The starting design is an antibody Fv set against a mostly helical face of the CRISPR-associated endoribonuclease Cas2 from Peptostreptococcaceae. Nothing here is measured: every structure and outcome is predicted.

Target sequence: MFVWVIYDIKLNKTRNRVIKQCKKYGLYRVQKSVFFGDIDLKALGSLKVLIRYIIDFKEDSVYVFPMTKKHLDEARFIGLSFDKSLVTGQTESIFF

Starting design: VH: EVQLQQSGAELVRPGALVKLSCKASGFTITDDFIHWVKQRPEQGLELIGWIDVGDGYLIYDPKFQDKASITADTSSNTAYLQLSSLTSEDTAVYYCARSINPKSEYWGQGTTLTVSS VL: DIKMTQSPSSMSASLGESVTITCKASRDISDFLSWYQQKPWKSPKTLIYYADELADGVPSRFSGSGSGQDYSLTISSLESDDTATYYCLQSDDVLFTFGSGTKLELK

Folding the sequences together gives this model.
């Protein structure tokens, strides 16, 4: 399944820990505070647990948005962004 | 004040089934996750598994996948560890722990399980 | 499954000395490592998290270091209250794994 992970994390150390986990689970950093990629349901569950373990619930926020292939094909990326042509509707991952 | 009160010591026969409890107070278990840890006499700590009570997400260490069943009852604010087909290898202290993050980790007092013929 | 190799398994030291306990992970765990102290008949207590950050209320004579696969706990100016078993824990994977423990006794 495709997911967006979007965060606002106060402390640099906490943010770097979330970044490390997102990368380990095969998500790509598509903007400064945005990860995107293809992940299976069990791996997403594990990633959510680890993010909850890392962040400060009073100061930090992390949003996890599922996205279908149809919605990804309809999505528009304006300006400097990752290459949408890698997302043909046949790929399970749009990132490198 | 956050507390995890575990059930009392158990003495059981081999082949039996036991259900250990971990009652939370000072927080609602649906807001956190509970993990269970085994410690055999004079030995180290082993993770049994996790429950995220809010999502119903369960993770077991493969060594305990056929031994342990982790559940929770939100109405009583209590997590449970069920152990089946007991052997002497299951004689241990069992801890429950609540963890939001490393700063706010809290451990129950432990439950001693003795499996003897 | 991440294996944590902790050494030594036991040690003796004198009051006021410094000791170092090591943990090696079977793969890079990116500083997701904690150190626990467990006294006899007590639940474990967190000393260090994220390799080198002291938990609240832990004396500064406890320090952690390392990166990648190799981590250390150093206890300086040993006190009699430091008699305990020490465990490392990795939290890089959701299936947390502990080191086998180091039993510290003071002479």
């Amino acid at each position: 399944m495709f997911v967006w992970v979007i965060y606002d994390i106060k402390l640099n150390k906490t943010r770097n820990r979330v970044i490390k986990q997102c990368k380990k689970y095969g998500l790509y950093r598509v903007q400064k505070s945005v990860f995107f990629g293809d992940i299976d349901l069990k791996a997403l569950g594990s990633l959510k647990v680890l993010i909850r373990y890392i962040i400060d619930f009073k100061e930090d926020s992390v949003y996890v948005f599922p996205m279908t292939k149809k919605h990804l094909d309809e999505a528009r990326f304006i300006g400097l962004s990752f290459d949408k042509s890698l997302v043909t509707g046949q790929t399970e991952s749009i990132f490198f | 004040e956050v507390q995890l009160q575990q059930s009392g010591a158990e003495l059981v026969r081999p082949g039996a089934l036991v259900k250990l409890s971990c009652k939370a107070s000072g927080f609602t278990i649906t807001d956190d996750f509970i993990h269970w840890v085994k410690q055999r006499p004079e030995q180290g700590l082993e993770l049994i598994g996790w429950i995220d009570v809010g999502d119903g997400y369960l993770i077991y260490d493969p060594k305990f996948q056929d031994k342990a069943s982790i559940t929770a009852d939100t109405s009583s604010n209590t997590a449970y560890l069920q152990l089946s087909s007991l052997t002497s290898e299951d004689t241990a202290v069992y801890y429950c722990a609540r963890s939001i993050n490393p700063k706010s980790e809290y451990w129950g007092q432990g439950t001693t399980l003795t499996v003897s013929s | 499954d991440i294996k944590m190799t902790q050494s030594p398994s036991s040690m003796s030291a004198s009051l006021g000395e410094s000791v170092t306990i090591t943990c090696k992970a079977s793969r890079d765990i990116s500083d997701f490592l904690s150190w626990y102290q467990q006294k006899p008949w007590k639940s474990p207590k967190t000393l260090i998290y994220y390799a080198d950050e002291l938990a609240d209320g832990v004396p500064s004579r406890f320090s952690g270091s390392g990166s990648g696969q190799d981590y250390s706990l150093t206890i300086s100016s040993l006190e009699s209250d430091d008699t305990a078993t020490y465990y490392c824990l990795q939290s890089d994977d959701v299936l947390f794994t502990f080191g086998s423990g180091t039993k510290l006794e003071l002479k």

Binder residues are marked HC (heavy chain) or LC (light chain), and unmarked residues are the target's. Numbering runs sequentially along each chain.

At the centre, HC Asn101, HC Pro102, LC Ser91 and LC Phe96 gather around Tyr53, while HC Phe33 and LC Val94 cover Val49. LC Phe32 lies against Arg17 and Ile54. Salt bridges join LC Glu53 to Arg17 and LC Asp92 to Lys24. This design is the first running best.

## Round 1

HC Asn101Thr changes a CDR-H3 residue that rests on Tyr53. In terms of predicted binding, the substitution leaves the binder about on par with the running best, and it is not kept. Threonine also rests on Tyr53, suggesting that either small polar side chain serves. LC Ser30 loses its packing against Lys20.

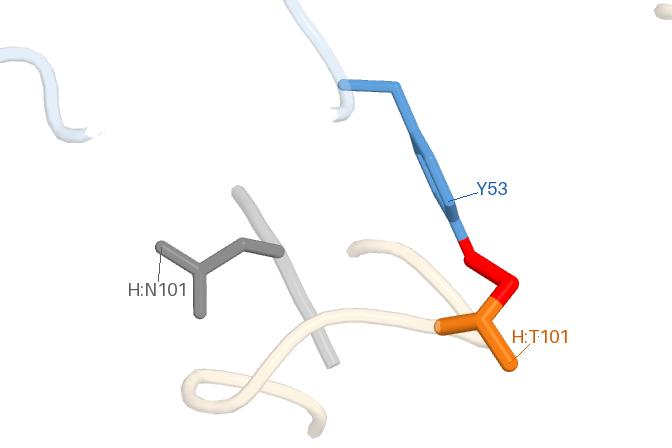
HC Asn101Thr beside Tyr53, with the old binder overlaid on the new pose, the old side chain gray, the new one orange and target residues blue. Only one of the repeated predictions is pictured each time, with dashes for its possible hydrogen bonds; the text goes by what most predictions agree on, which may be fewer bonds.

## Round 2

HC Asp31Asn alters a CDR-H1 residue whose backbone hydrogen-bonds to Arg52, and HC Ile100Leu a CDR-H3 residue that grazes Tyr53. The pair is predicted to improve binding and is carried forward.

HC Asn31 only brushes Arg52 and Phe57, HC Leu100 still grazes Tyr53, and LC Ser30 eases off Lys20. These contacts do not explain the gain, and neither substitution can be credited alone.

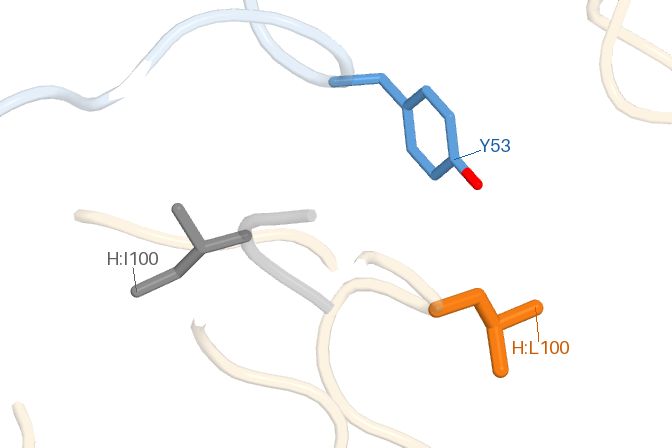
HC Ile100Leu beside Tyr53, with the old binder overlaid on the new pose.

## Round 3

HC Asn31Val, HC Trp50Phe and LC Tyr50Asp replace residues that respectively brush Arg52 and Phe57, cover Val49 and lie against Arg17. Once they are introduced, the modelled interaction persists essentially unaltered, and the running best stands.

HC Val31 skims Arg52, HC Phe50 still covers Val49, and CDR-H3 gains hydrogen bonds to Arg52 and Thr14. LC Asp50 forms a salt bridge with Arg17 while LC Glu53 loses its own, so one acid may simply stand in for another.

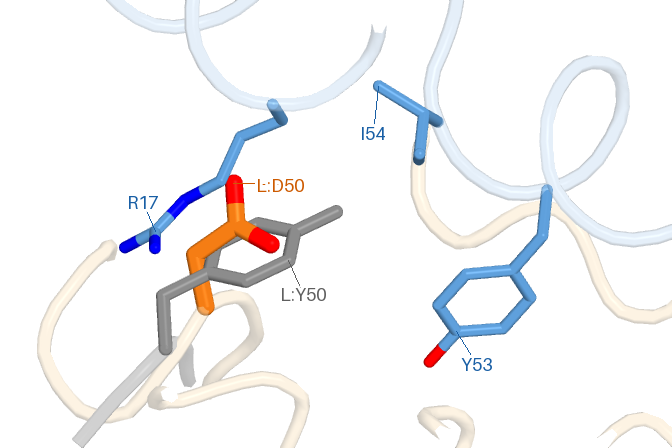
LC Tyr50Asp with Arg17, Tyr53 and Ile54.

## Round 4

HC Asp55Gly removes a CDR-H2 side chain that hardly reaches Lys48. LC Phe32Tyr adds a hydroxyl to the CDR-L1 ring seated on Arg17, Gln21 and Ile54. Under these substitutions, computed affinity moves sharply downward, and both are dropped.

LC Tyr32 contacts Arg17, Tyr53 and Ile54 and hydrogen-bonds to the Arg17 backbone, but leaves Gln21. Burying a hydroxyl may cost more than that bond returns, although this round cannot separate the two changes.

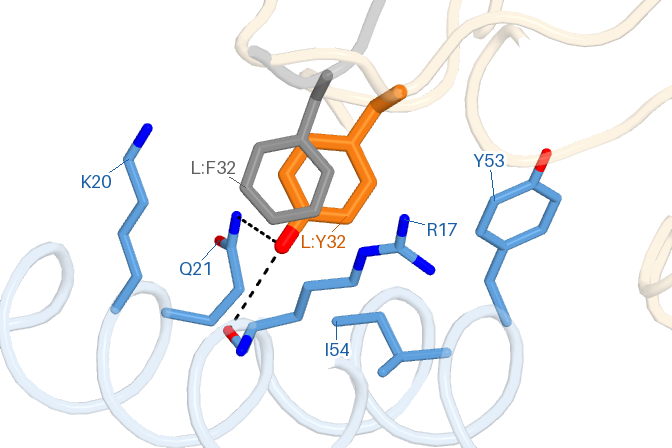
LC Phe32Tyr with Arg17, Lys20, Gln21, Tyr53 and Ile54.

## Round 5

HC Leu100Val shortens the side chain grazing Tyr53. The binder is expected to be roughly level with the running best, so leucine stays. Valine settles against Phe57, and HC Asp32 gains a salt bridge with Arg52. The added contacts bring no clear benefit, and the position seems to tolerate either aliphatic shape.

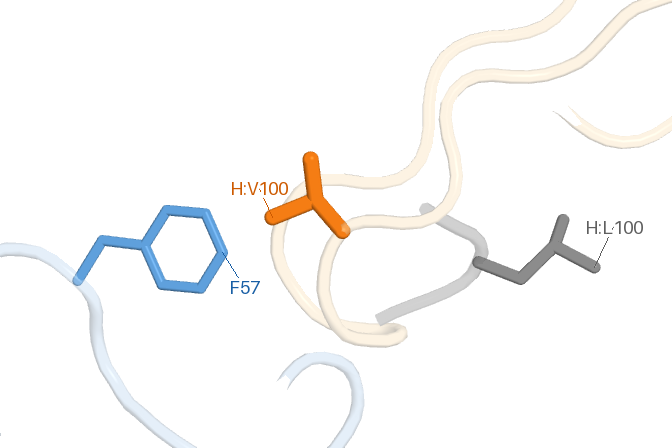
HC Leu100Val beside Phe57, with the old binder overlaid on the new pose.

## Round 6

LC Tyr50Leu replaces the CDR-L2 ring lying against Arg17. It weakens predicted binding and is set aside.

Leucine still touches Arg17, but the LC Glu53 salt bridge disappears, despite new contacts elsewhere. A flat aromatic face may hold the arginine in position for that bridge, and leucine, unlike aspartate, offers no replacement charge.

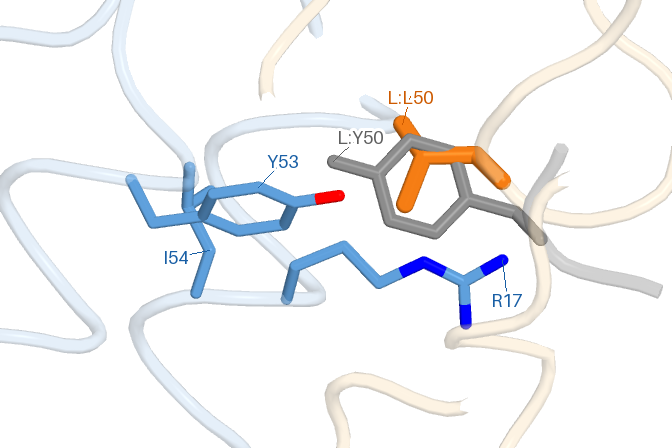
LC Tyr50Leu with Arg17, Tyr53 and Ile54.

## Round 7

HC Asn31Asp restores the acid at a position brushing Arg52 and Phe57. LC Val94Leu enlarges a CDR-L3 residue nestled among Ser46, Val49 and Leu50. Once both are introduced, the modelled interaction weakens greatly, and neither is kept.

HC Asp31 has no lasting contact, and LC Leu94 misses Leu50. Compact valine may fit this helical surface better, but the reversion could also contribute.

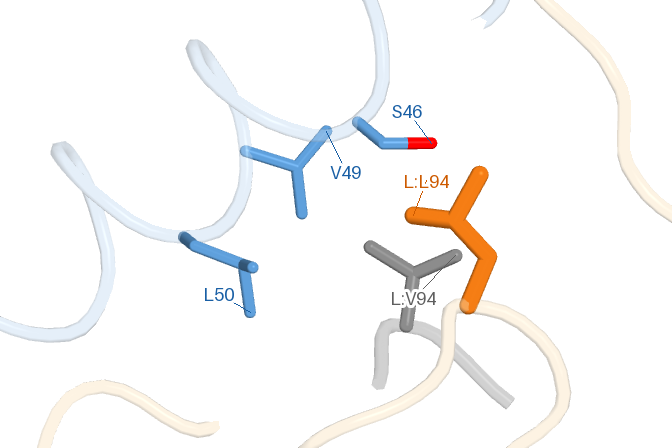
LC Val94Leu with Ser46, Val49 and Leu50.

## Round 8

HC Trp50Phe shrinks the ring on Val49, LC Phe32Leu replaces the ring on Arg17, Gln21 and Ile54, and LC Tyr50Glu replaces the other ring on Arg17. Under this combination, predicted affinity moves downward, and the running best stands.

LC Glu50 takes over the Arg17 salt bridge from LC Glu53, while LC Leu32 merely skims Gln21. The resemblance to round 3 makes lost packing at LC position 32 a plausible cause, though it is not isolated.

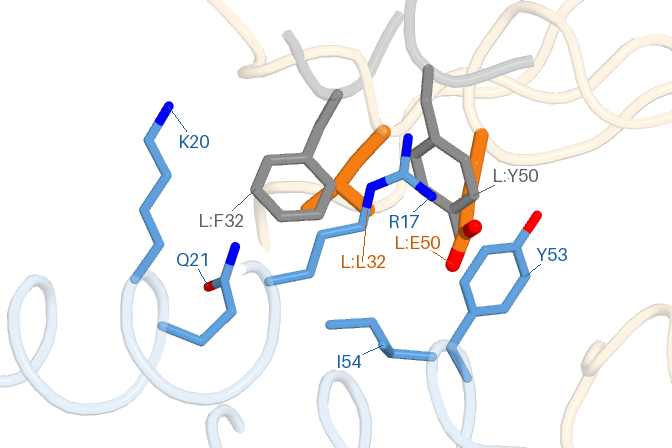
LC Tyr50Glu and LC Phe32Leu with Arg17, Lys20, Gln21, Tyr53 and Ile54.

## Round 9

HC Tyr57Ser removes the CDR-H2 ring lying over Gly45. In terms of predicted binding, it makes the binder inferior to the running best, so tyrosine stays. Serine makes no stable contact. Glycine leaves the helix surface exposed, and covering it probably takes a large side chain.

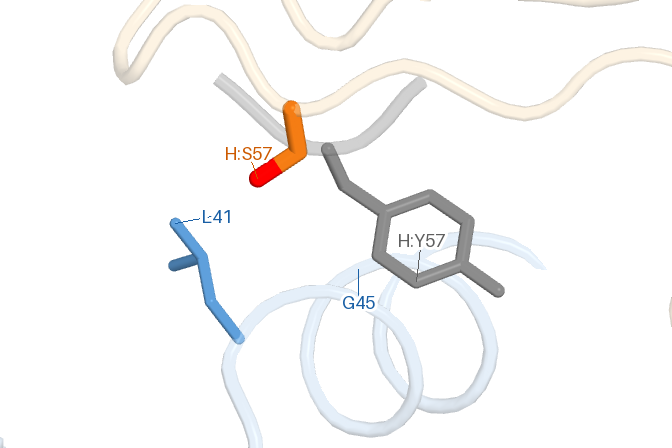
HC Tyr57Ser with Leu41 and Gly45, with the old binder overlaid on the new pose.

## Round 10

HC Asp52Gly removes the CDR-H2 acid paired with Arg52, HC Ser99Asn changes a residue grazing Tyr53, and LC Tyr50Arg replaces the ring on Arg17. Together they weaken computed binding and are dropped.

The salt bridges to Arg52 and Arg17 both vanish. LC Arg50 hydrogen-bonds to the Ile54 backbone but puts positive charge beside Arg17. Poorer charge matching is the likely reason, with each substitution's share unknown.

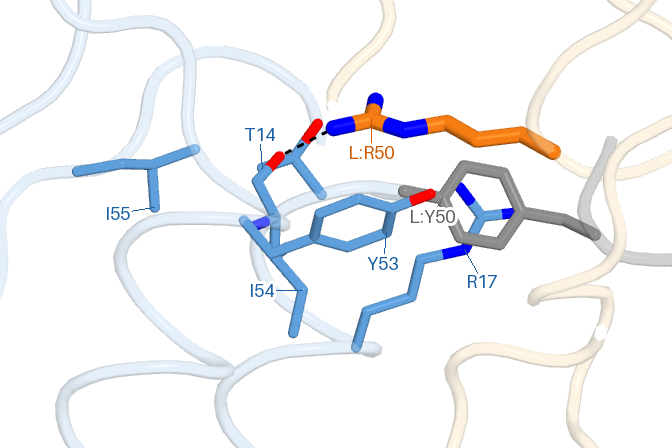
LC Tyr50Arg with Thr14, Arg17, Tyr53, Ile54 and Ile55.

## Round 11

LC Ser30Thr, LC Tyr50Phe and LC Phe96Leu change residues that respectively skim Lys20, lie against Arg17 and rest on Tyr53. Once they are introduced, the predicted interaction weakens, and the set is not kept.

LC Thr30 still skims Lys20, and LC Phe50 contacts Arg17, Tyr53 and Ile54. LC Leu96 loses Tyr53, and LC Asp92 loses its hydrogen bond to Gln21. These contacts single out no cause.

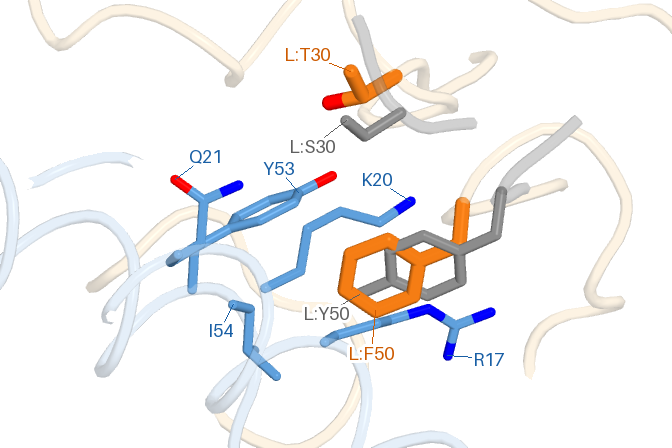
LC Tyr50Phe and LC Ser30Thr with Arg17, Lys20, Gln21, Tyr53 and Ile54.

## Round 12

LC Phe32Tyr now comes alone, altering the ring on Arg17, Gln21 and Ile54. Under it, computed affinity falls steeply, and phenylalanine stays.

The resulting pose is too uncertain for its contacts to be read. The hydroxyl is enough to cause a large predicted loss, and so could account for round 4.

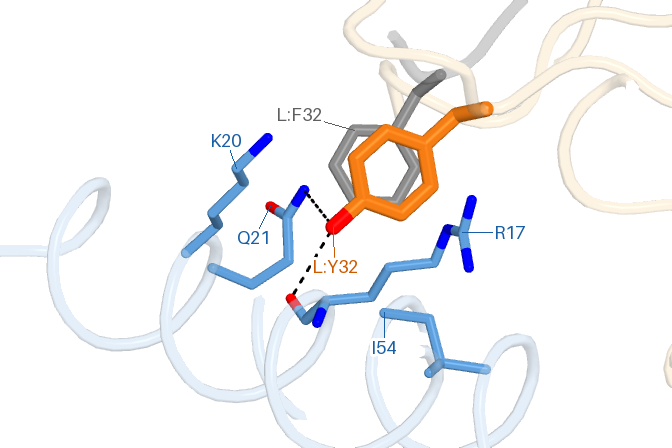
LC Phe32Tyr with Arg17, Lys20, Gln21 and Ile54.

## Round 13

LC Phe32His puts a smaller, more polar ring in the same seat on Arg17, Gln21 and Ile54. The binder is predicted to be inferior to the running best and is set aside.

Histidine retains only Ile54, and LC Phe96 comes off Tyr53. New salt bridges to Arg52 and Lys13 apparently cannot make up for the lost packing.

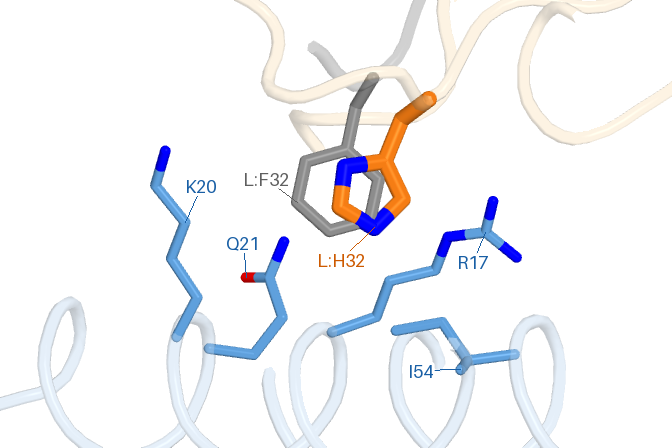
LC Phe32His with Arg17, Lys20, Gln21 and Ile54.

## Round 14

LC Asp92Tyr replaces a CDR-L3 acid that hydrogen-bonds to Gln21 and holds Lys24 through packing, a backbone hydrogen bond and a salt bridge. It improves predicted binding and joins the running best.

Tyrosine gives up the salt bridge but lies against Lys24, with backbone hydrogen bonds to both Gln21 and Lys24. LC Ser30 settles onto Lys20, and LC Arg27 no longer sits close to Lys24. Ring packing along the lysine and reduced repulsion may outweigh the lost charge pair.

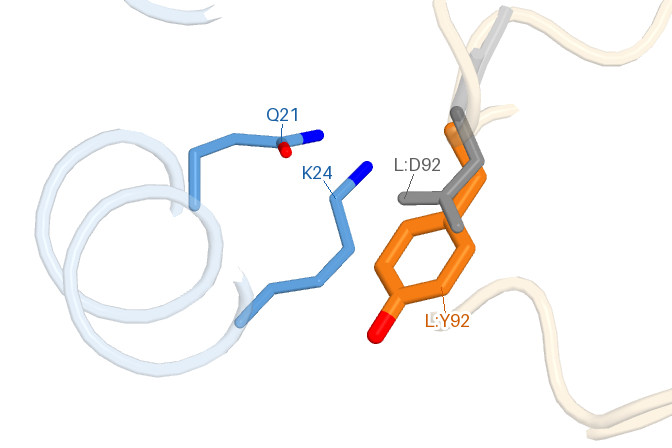
LC Asp92Tyr with Gln21 and Lys24.

## Round 15

HC Asp32Ser changes a CDR-H1 acid grazing Arg52, HC Glu105Ile a CDR-H3 acid without lasting contact, and LC Phe96Leu the CDR-L3 ring on Tyr53. Once they are introduced, the modelled interaction strengthens, and all three are kept.

HC Ser32 still grazes Arg52, HC Ile105 brushes Tyr53, and LC Leu96 loses contact. Elsewhere, HC Trp50 gains packing on Tyr53, as do HC Ile59 and LC Val94 on Val49. The benefit may therefore come from a resettled interface. No substitution is isolated, and LC Phe96Leu also appears in the weaker design of round 11.

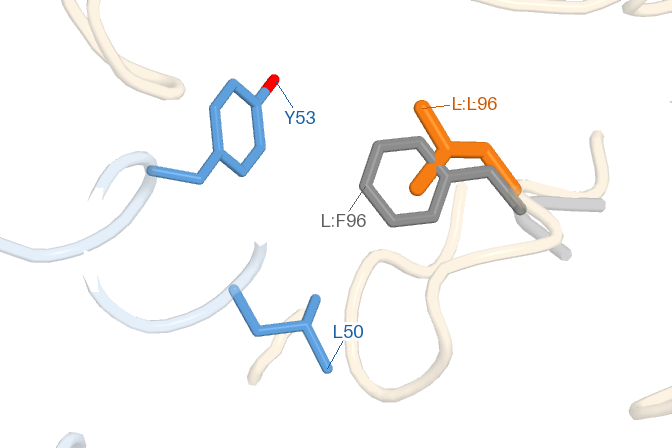
LC Phe96Leu with Leu50 and Tyr53.

## The resulting design

The best design overall comes from round 15: VH: EVQLQQSGAELVRPGALVKLSCKASGFTITNSFIHWVKQRPEQGLELIGWIDVGDGYLIYDPKFQDKASITADTSSNTAYLQLSSLTSEDTAVYYCARSLNPKSIYWGQGTTLTVSS VL: DIKMTQSPSSMSASLGESVTITCKASRDISDFLSWYQQKPWKSPKTLIYYADELADGVPSRFSGSGSGQDYSLTISSLESDDTATYYCLQSYDVLLTFGSGTKLELK

It carries HC Asp31Asn, HC Asp32Ser, HC Ile100Leu, HC Glu105Ile, LC Asp92Tyr and LC Phe96Leu. It is predicted to bind far better than the start, with a confidently modelled interface.

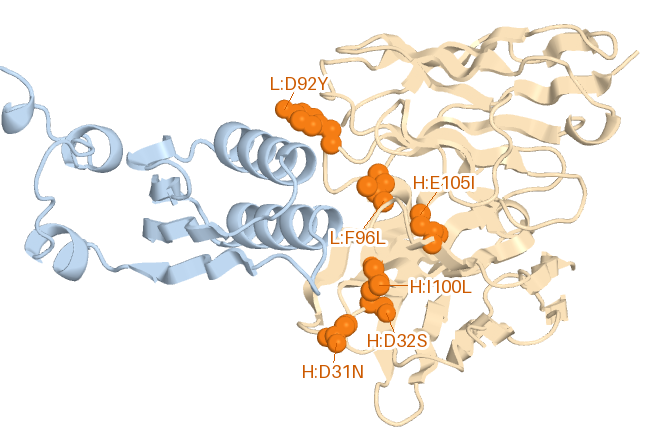
The whole final complex, with the target pale blue, the binder pale orange and side chains that differ from the start as orange spheres.

The predictions favor hydrophobic cover over Val49 and Tyr53, supplied by HC Phe33, HC Trp50, HC Ile59, HC Pro102 and LC Val94. Single substitutions support phenylalanine at LC position 32, and tyrosines at LC position 50 against Arg17, LC position 92 against Lys24 and HC position 57 over Gly45.

Acids appear useful where they have a partner, as HC Asp52 does in Arg52 and LC Glu53 in Arg17. Yet every improving round removes an acid, even a paired one, so this basic surface does not simply reward negative charge. The predictions argue most strongly against tyrosine at LC position 32, and also against histidine there, leucine at LC position 50 and serine at HC position 57. Less certainly, they disfavor enlarging LC Val94 or placing positive charge beside Arg17.